User: The target is a nucleotide-binding domain-containing protein from Alphaproteobacteria.

Target sequence: MHQPTVLRSLHLQSPTWQNAEHVSRNVQVFAEYCSSQYSITRHRISSGEALPPRGGLWFDVRVNKFQTVPNDCYVRWRITNTGAVAMALNKGCGGFEKPIDAYRRWESLEYRGVHMAEAFIIRKADNRLVGFSDPFYVVIQ

Starting antibody Fv, each chain numbered sequentially: VH: QVQLVQSGAEVKKPGASVKVSCKASGYTFTDLGSSWVRQAPGQGLEWMGVIQGDGSTKYAQKLQGRVTMTTDTSTSTAYMELRSLRSDDTAVYYCARNDSSGKLVWGQGTTVTVSS VL: DIQMTQSPSSLSASVGDRVTITCRASEDIFLFASWYQQKPGKAPKLLIYAADILETGVPSRFSGSGSGTDFTLTISSLQPEDFATYYCQQDTPDNTFGQGTKLEIK

This is the structural model for those sequences.
Amino acid sequence: MHQPTVLRSLHLQSPTWQNAEHVSRNVQVFAEYCSSQYSITRHRISSGEALPPRGGLWFDVRVNKFQTVPNDCYVRWRITNTGAVAMALNKGCGGFEKPIDAYRRWESLEYRGVHMAEAFIIRKADNRLVGFSDPFYVVIQ
Amino acid sequence: QVQLVQSGAEVKKPGASVKVSCKASGYTFTDLGSSWVRQAPGQGLEWMGVIQGDGSTKYAQKLQGRVTMTTDTSTSTAYMELRSLRSDDTAVYYCARNDSSGKLVWGQGTTVTVSS
Amino acid sequence: DIQMTQSPSSLSASVGDRVTITCRASEDIFLFASWYQQKPGKAPKLLIYAADILETGVPSRFSGSGSGTDFTLTISSLQPEDFATYYCQQDTPDNTFGQGTKLEIK
């Protein structure tokens, strides 16, 4: 019996940027588990940690492990949602989304499956990609 | 050391307004949101609301219509304005924010006294 | 609104004692409960979030447990600096606090 596993976006929106002369991969996504985007407290989680479909995540980004994104750059987020329910609702992937709070992005935990968050750092002066992260994996069960 | 510094104590009459400021110092704060909590004398803590870095807000239902929260990102300062003050608004008002490591940091508190 | 009911309202204990404070939510809040310590004239200090996770810098004698509606803060061996008022808080959209538990030195 064939058991399909899908850990990729089915729809990729074309970015509005081109690569800079050097594109860093030293970009790290972090996630904090919260009951809502208005929660006072937050709980750091690891990539790939299994979570129930309750509450949501604040995604944040650092460069060079601990540094904030430079002020001459902006951030875009790509959230890729997988699983039969997300695909049936045409929510399997989004385009590039703006941060909601500083560089951070809130996402509710709604659809079972494996989901990914990716951060893209773009230089404002010439609109060129200067860095992007590995995927941060979210397992909703 | 990172701190949140709030504006000084205020004495107001019923019907007036008060605007409390909360300024972040240090490089560990970004344009993160601010929560506001108050505490009447001898009473427990009461959540008032939150403002996010993009200016979006959520207020406690009992304060809806009387409270406005704003930010000035150029000065790293959050503001809470409470209008139509009543004597039961007498309290210490606290701001709270997460620093860049995720730790919750509190301001020192601002005493607001509402008396005739 | 979700109500958080703490028990007891106050208690007296000696240095070295084990202390337990409970909090009950009026609805299921999963694991989204937090515990705060507050000393007179000072801002609250977060001790525990997500029911059982210690905030950075909080001594390991503090612990939390529970899920759903019933939550517990435990101090395993009281120190002189632990005499304070303790609040639980549900960390769902309305962010309500319990009424507080005053812990006094015996």

Model: All structures and outcomes here come from computational prediction and are untested by experiment.

User: What does VH L32->Y do?

Model: VH L32 has no reliable contacts, since the starting antibody cannot be placed with confidence. The variant is a better predicted binder and becomes the running best. The tyrosine rests against target R42, and its ring may suit arginine's flat, charged end.

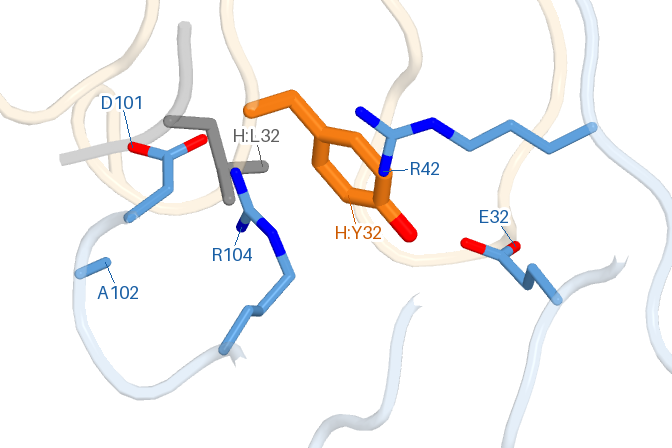
VH L32->Y near target R42, D101 and R104, with the old side chain gray, the new orange and the target blue. Dashes in these pictures mark polar contacts in a single prediction; a bond that most other predictions lack is treated as absent in the text.

User: Next is VH G102->D + VH L104->I. What do those positions touch?

Model: VH G102 grazes target E32, and VH L104 lies against target I40. This variant ranks lower, and its placement is uncertain. Repulsion between acids or a poorer hydrophobic fit could be responsible.

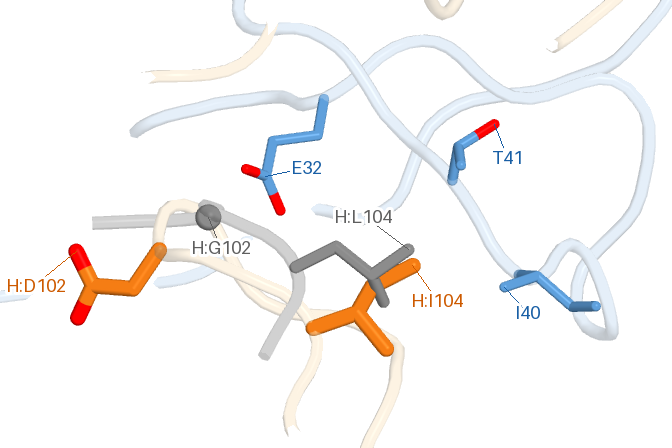
VH G102->D + VH L104->I with target E32, I40 and T41.

User: How about VH F29->Y + VH G33->I?

Model: VH F29 has no consistent contact, and VH G33 only brushes target D101. The pair is predicted to improve binding and is kept. The tyrosine meets target Y103, while the isoleucine contacts target W58 and D101, hydrogen-bonding to the latter through its backbone. Filling space left by glycine plausibly helps, though either swap could contribute.

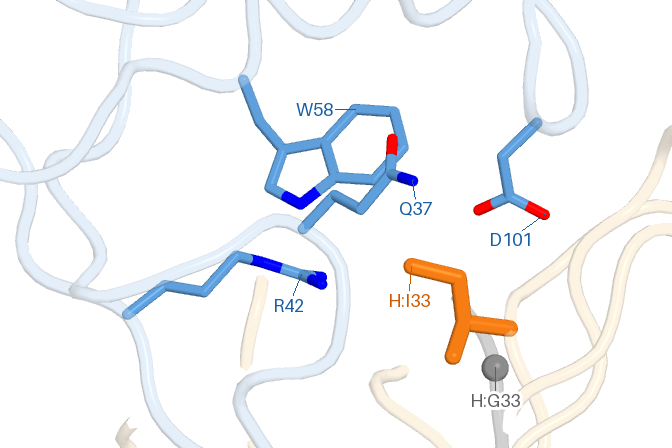
VH G33->I with target Q37, W58 and D101.

User: And VH I33->S + VH V50->F?

Model: VH I33 holds those new contacts, and VH V50 touches target Y38. The result is a poorer predicted binder. Serine hydrogen-bonds to target D101 and R104 but gives up W58, while phenylalanine still meets Y38. Polar bonds may not repay the lost hydrophobic contact, or the ring may fit awkwardly.

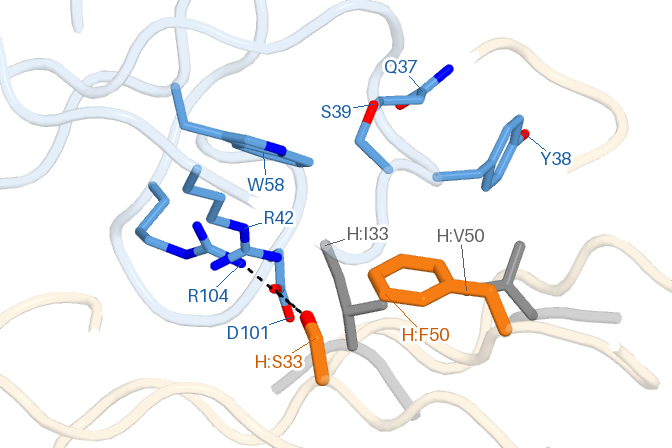
VH I33->S + VH V50->F with target Y38, W58, D101 and R104.

User: What happens with VH Y29->S + VL F32->M?

Model: VH Y29 contacts target Y103, and VL F32 spans target Y33, C34 and S35. The variant ranks far lower, with no dependable binding arrangement. Both swaps remove aromatic rings, whose broad faces probably matter at one or both sites.

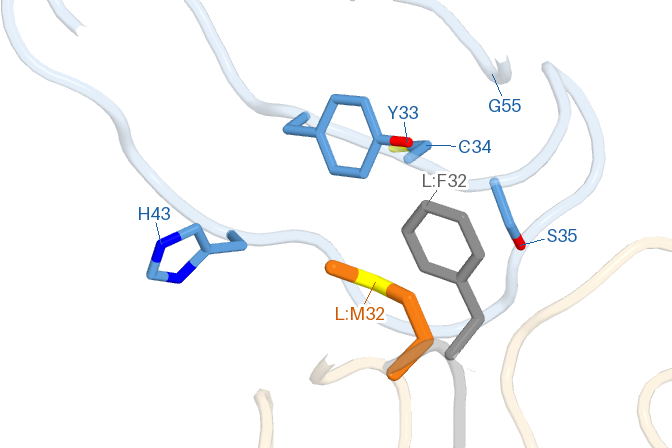
VL F32->M with target Y33, C34 and S35.

User: Consider VH Y32->E + VH G53->N + VL N95->R.

Model: The backbones of VH Y32 and VH G53 hydrogen-bond to target D101, and the tyrosine touches target R104. VL N95 bonds to target Y38's backbone and contacts I40. These swaps are predicted to impair binding greatly, leaving the docking unresolved. An acid near target D101, or crowding by the larger replacements, might explain it.

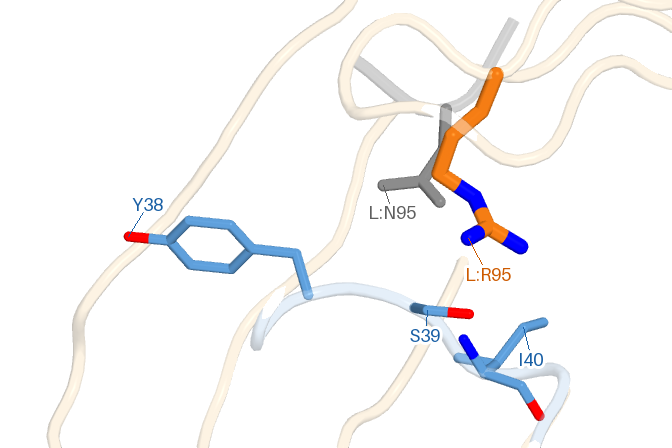
VL N95->R with target Y38, S39 and I40.

User: What about VH T28->I + VH Y29->F?

Model: VH T28 has no lasting contact, while VH Y29 sits against target Y103. This ranks below the running best. The isoleucine finds no steady partner, and the phenylalanine meets target T68 instead. VH Y32 and VH I33 lose their backbone bonds to target D101, suggesting that the loop sits differently.

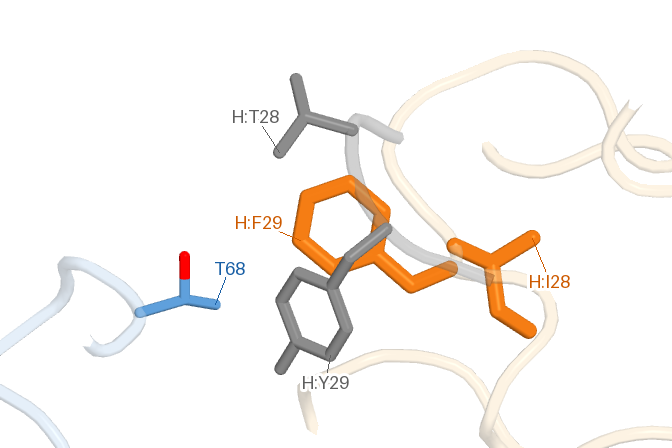
VH T28->I + VH Y29->F with target T68, the old binder overlaid on the new pose.

User: How does VH K58->T + VL I53->S fare?

Model: VH K58 lies along target Y38, and VL I53 against target H43. The variant is a much poorer predicted binder and cannot be positioned reliably. Both replacements are short and polar, so they likely offer these rings too little hydrocarbon surface.

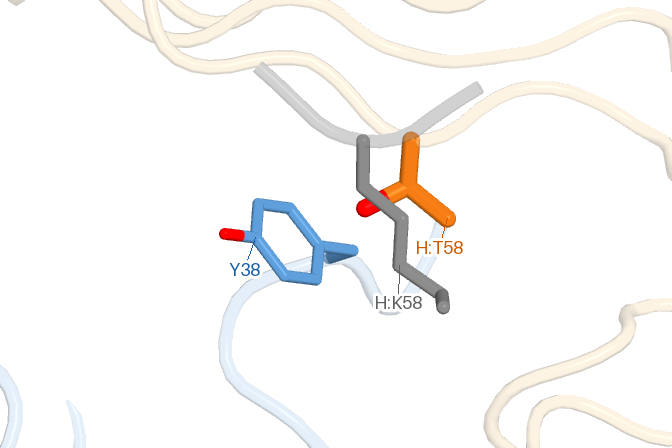
VH K58->T with target Y38.

User: What does VL D91->H do?

Model: VL D91 hydrogen-bonds to target S39, T41 and the backbone of I40, and its own backbone bonds to target S35. This swap alone drops the design far down the ranking and leaves its placement doubtful. A compact carboxylate suits clustered hydrogen-bond donors, an arrangement that bulkier histidine probably cannot match.

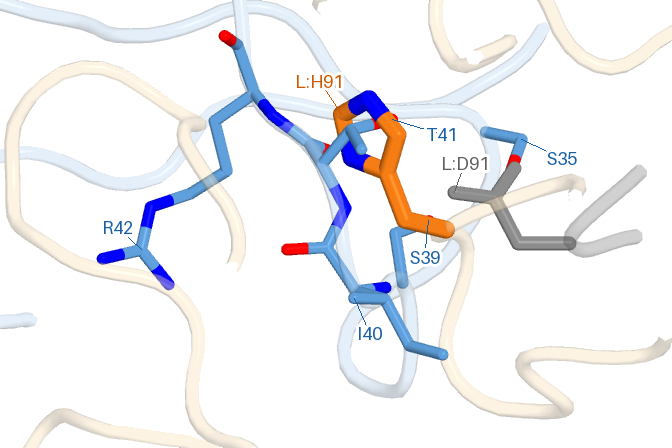
VL D91->H with target S35, S39, I40 and T41, the variant overlaid on the earlier pose.

User: And VH I33->G + VL D28->A + VL S34->T?

Model: VH I33 contacts target W58 and D101, VL D28 forms a salt bridge with target R54, and VL S34 hydrogen-bonds to target T41. Predicted binding is much impaired, and no trustworthy arrangement emerges. Losing both hydrophobic bulk and a charge pair is a plausible cause, though threonine's extra methyl could also interfere.

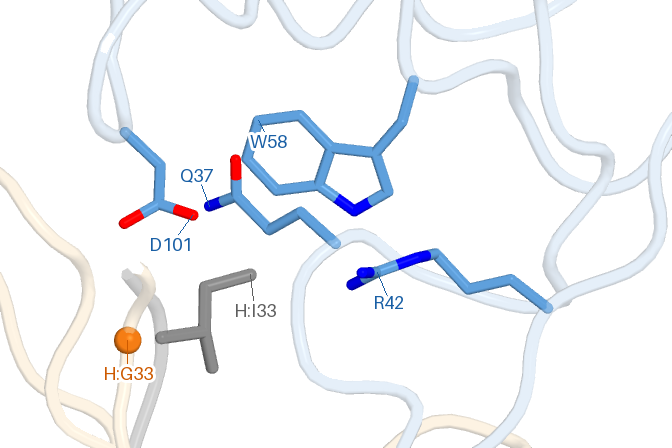
VH I33->G with target Q37, W58 and D101, the variant overlaid on the earlier pose.

User: Next is VH Q52->R + VH S56->K + VH G102->D. How does it compare?

Model: VH Q52 touches target Q37 and W58, VH S56 has no regular partner, and VH G102 skims target E32. The variant ranks higher and becomes the running best. Arginine keeps those contacts, hydrogen-bonds to target Q37 and reaches Y38, which the lysine just brushes. VH I33 shifts from target W58 to I40. Arginine's reach may drive the gain, while the aspartate is evidently tolerated despite lying near acidic target E32.

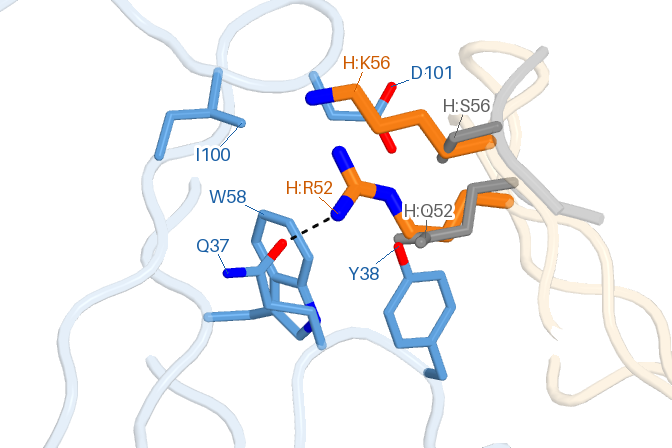
VH Q52->R + VH S56->K with target Q37, Y38 and W58, the old binder overlaid on the new pose.

User: What about VH G53->S + VH K103->R + VL D91->H?

Model: VH G53 lightly touches target D101, VH K103 has no persistent contact, and VL D91 hydrogen-bonds to target S39 and T41. This is a far poorer predicted binder, with uncertain docking. The histidine is the likeliest cause, since it has a similar effect alone.

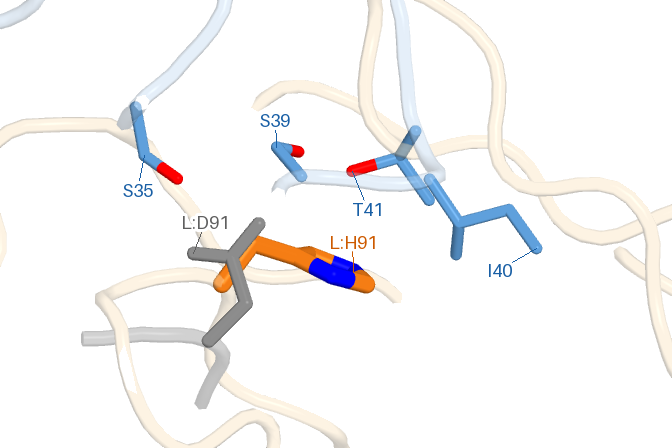
VL D91->H with target S35, S39 and T41, the variant overlaid on the earlier pose.

User: And VH R52->Q + VL I29->L?

Model: VH R52 engages target Q37, Y38 and W58, while VL I29 grazes target R54. The pair ranks much lower. Glutamine still touches target W58 and bonds to Q37's backbone but misses Y38, and VH I33 loses target I40. Leucine's contact is as faint as isoleucine's, which points toward the lost arginine without isolating it.

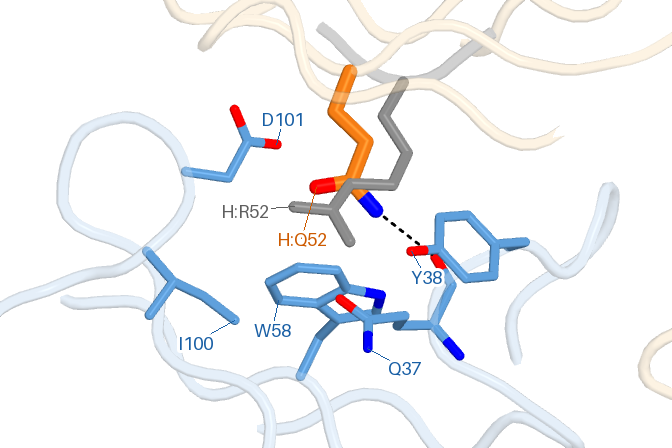
VH R52->Q with target Q37, Y38 and W58.

User: What comes of VH D54->L + VH D99->G + VL Y49->R?

Model: VH D54 presses against target D101, acid beside acid, and VH D99 brushes target R42. VL Y49, a framework residue, contacts target T41 and hydrogen-bonds to H43. The swaps are predicted to improve binding, giving a new running best. Neither leucine nor glycine makes steady contact, but VL R49 bonds to target R42's backbone, and VH R52 gains a salt bridge with target D101. Relieved repulsion may contribute.

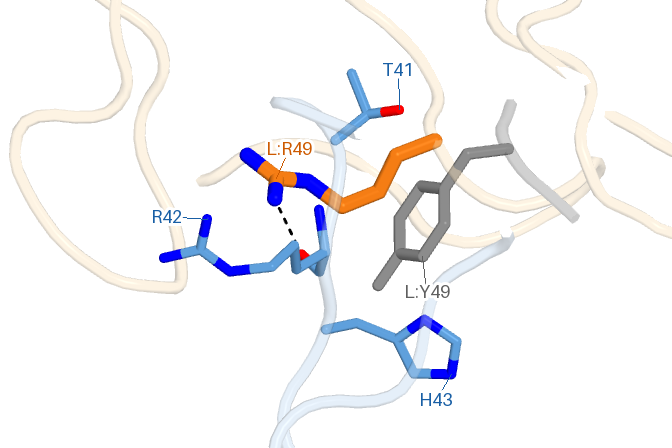
VL Y49->R with target T41, R42 and H43.

User: How about VH G53->S + VH L54->D + VH L104->I?

Model: VH G53 skims target D101, VH L54 has no stable partner, and VH L104 rests on target I40. The ranking is essentially unchanged, so the running best stays. The serine and the aspartate's backbone hydrogen-bond to target D101, while the isoleucine only grazes target T41. New bonds may offset the renewed repulsion and lost contacts with target I40.

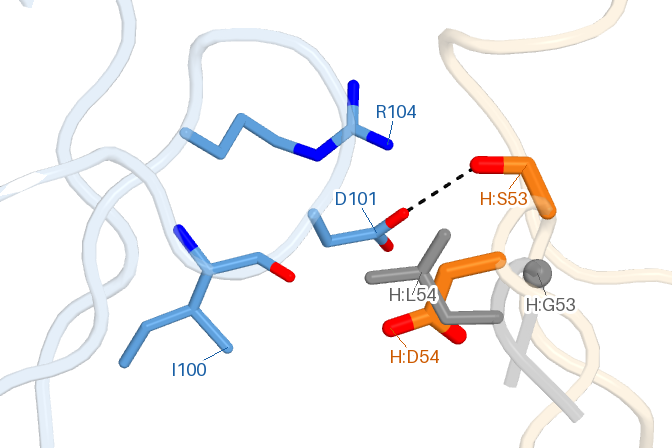
VH G53->S + VH L54->D with target I100, D101 and R104.

User: Which design is best overall?

Model: It carries VH F29->Y + L32->Y + G33->I + Q52->R + D54->L + S56->K + D99->G + G102->D, together with VL Y49->R. It ranks far above the start, with moderate confidence in its predicted interface.

Final sequence: VH: QVQLVQSGAEVKKPGASVKVSCKASGYTYTDYISSWVRQAPGQGLEWMGVIRGLGKTKYAQKLQGRVTMTTDTSTSTAYMELRSLRSDDTAVYYCARNGSSDKLVWGQGTTVTVSS VL: DIQMTQSPSSLSASVGDRVTITCRASEDIFLFASWYQQKPGKAPKLLIRAADILETGVPSRFSGSGSGTDFTLTISSLQPEDFATYYCQQDTPDNTFGQGTKLEIK

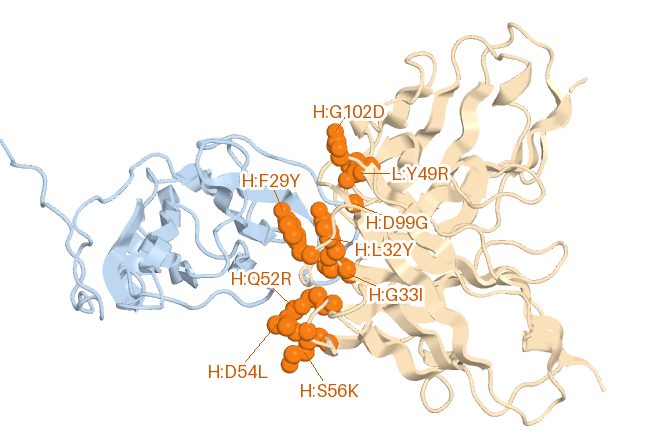
The final complex, with the target pale blue, the binder pale orange and the changed side chains as orange spheres.

User: What does this target want from a binder?

Model: The predictions favor hydrocarbon surface around target Y38 and I40, supplied by VH I33, V50 and L104 and the long side chains of VH K56 and K58. They favor arginine at VH 52, reaching target Q37, Y38, W58 and D101. Aromatic VL F30 and F32 cover target Y33, VL I53 meets target H43, and VH Y29 hydrogen-bonds to target R62.

Acids suit VL 28 and VH 31, opposite target R54 and R104. The clearest preference is for aspartate at VL 91, beside target S35 and S39. Most other evidence comes from combined swaps and is less certain.

The predictions argue against histidine at VL 91, and against shrinking the side chains that cover the target's rings. An acid beside target D101 seems best avoided unless other contacts compensate.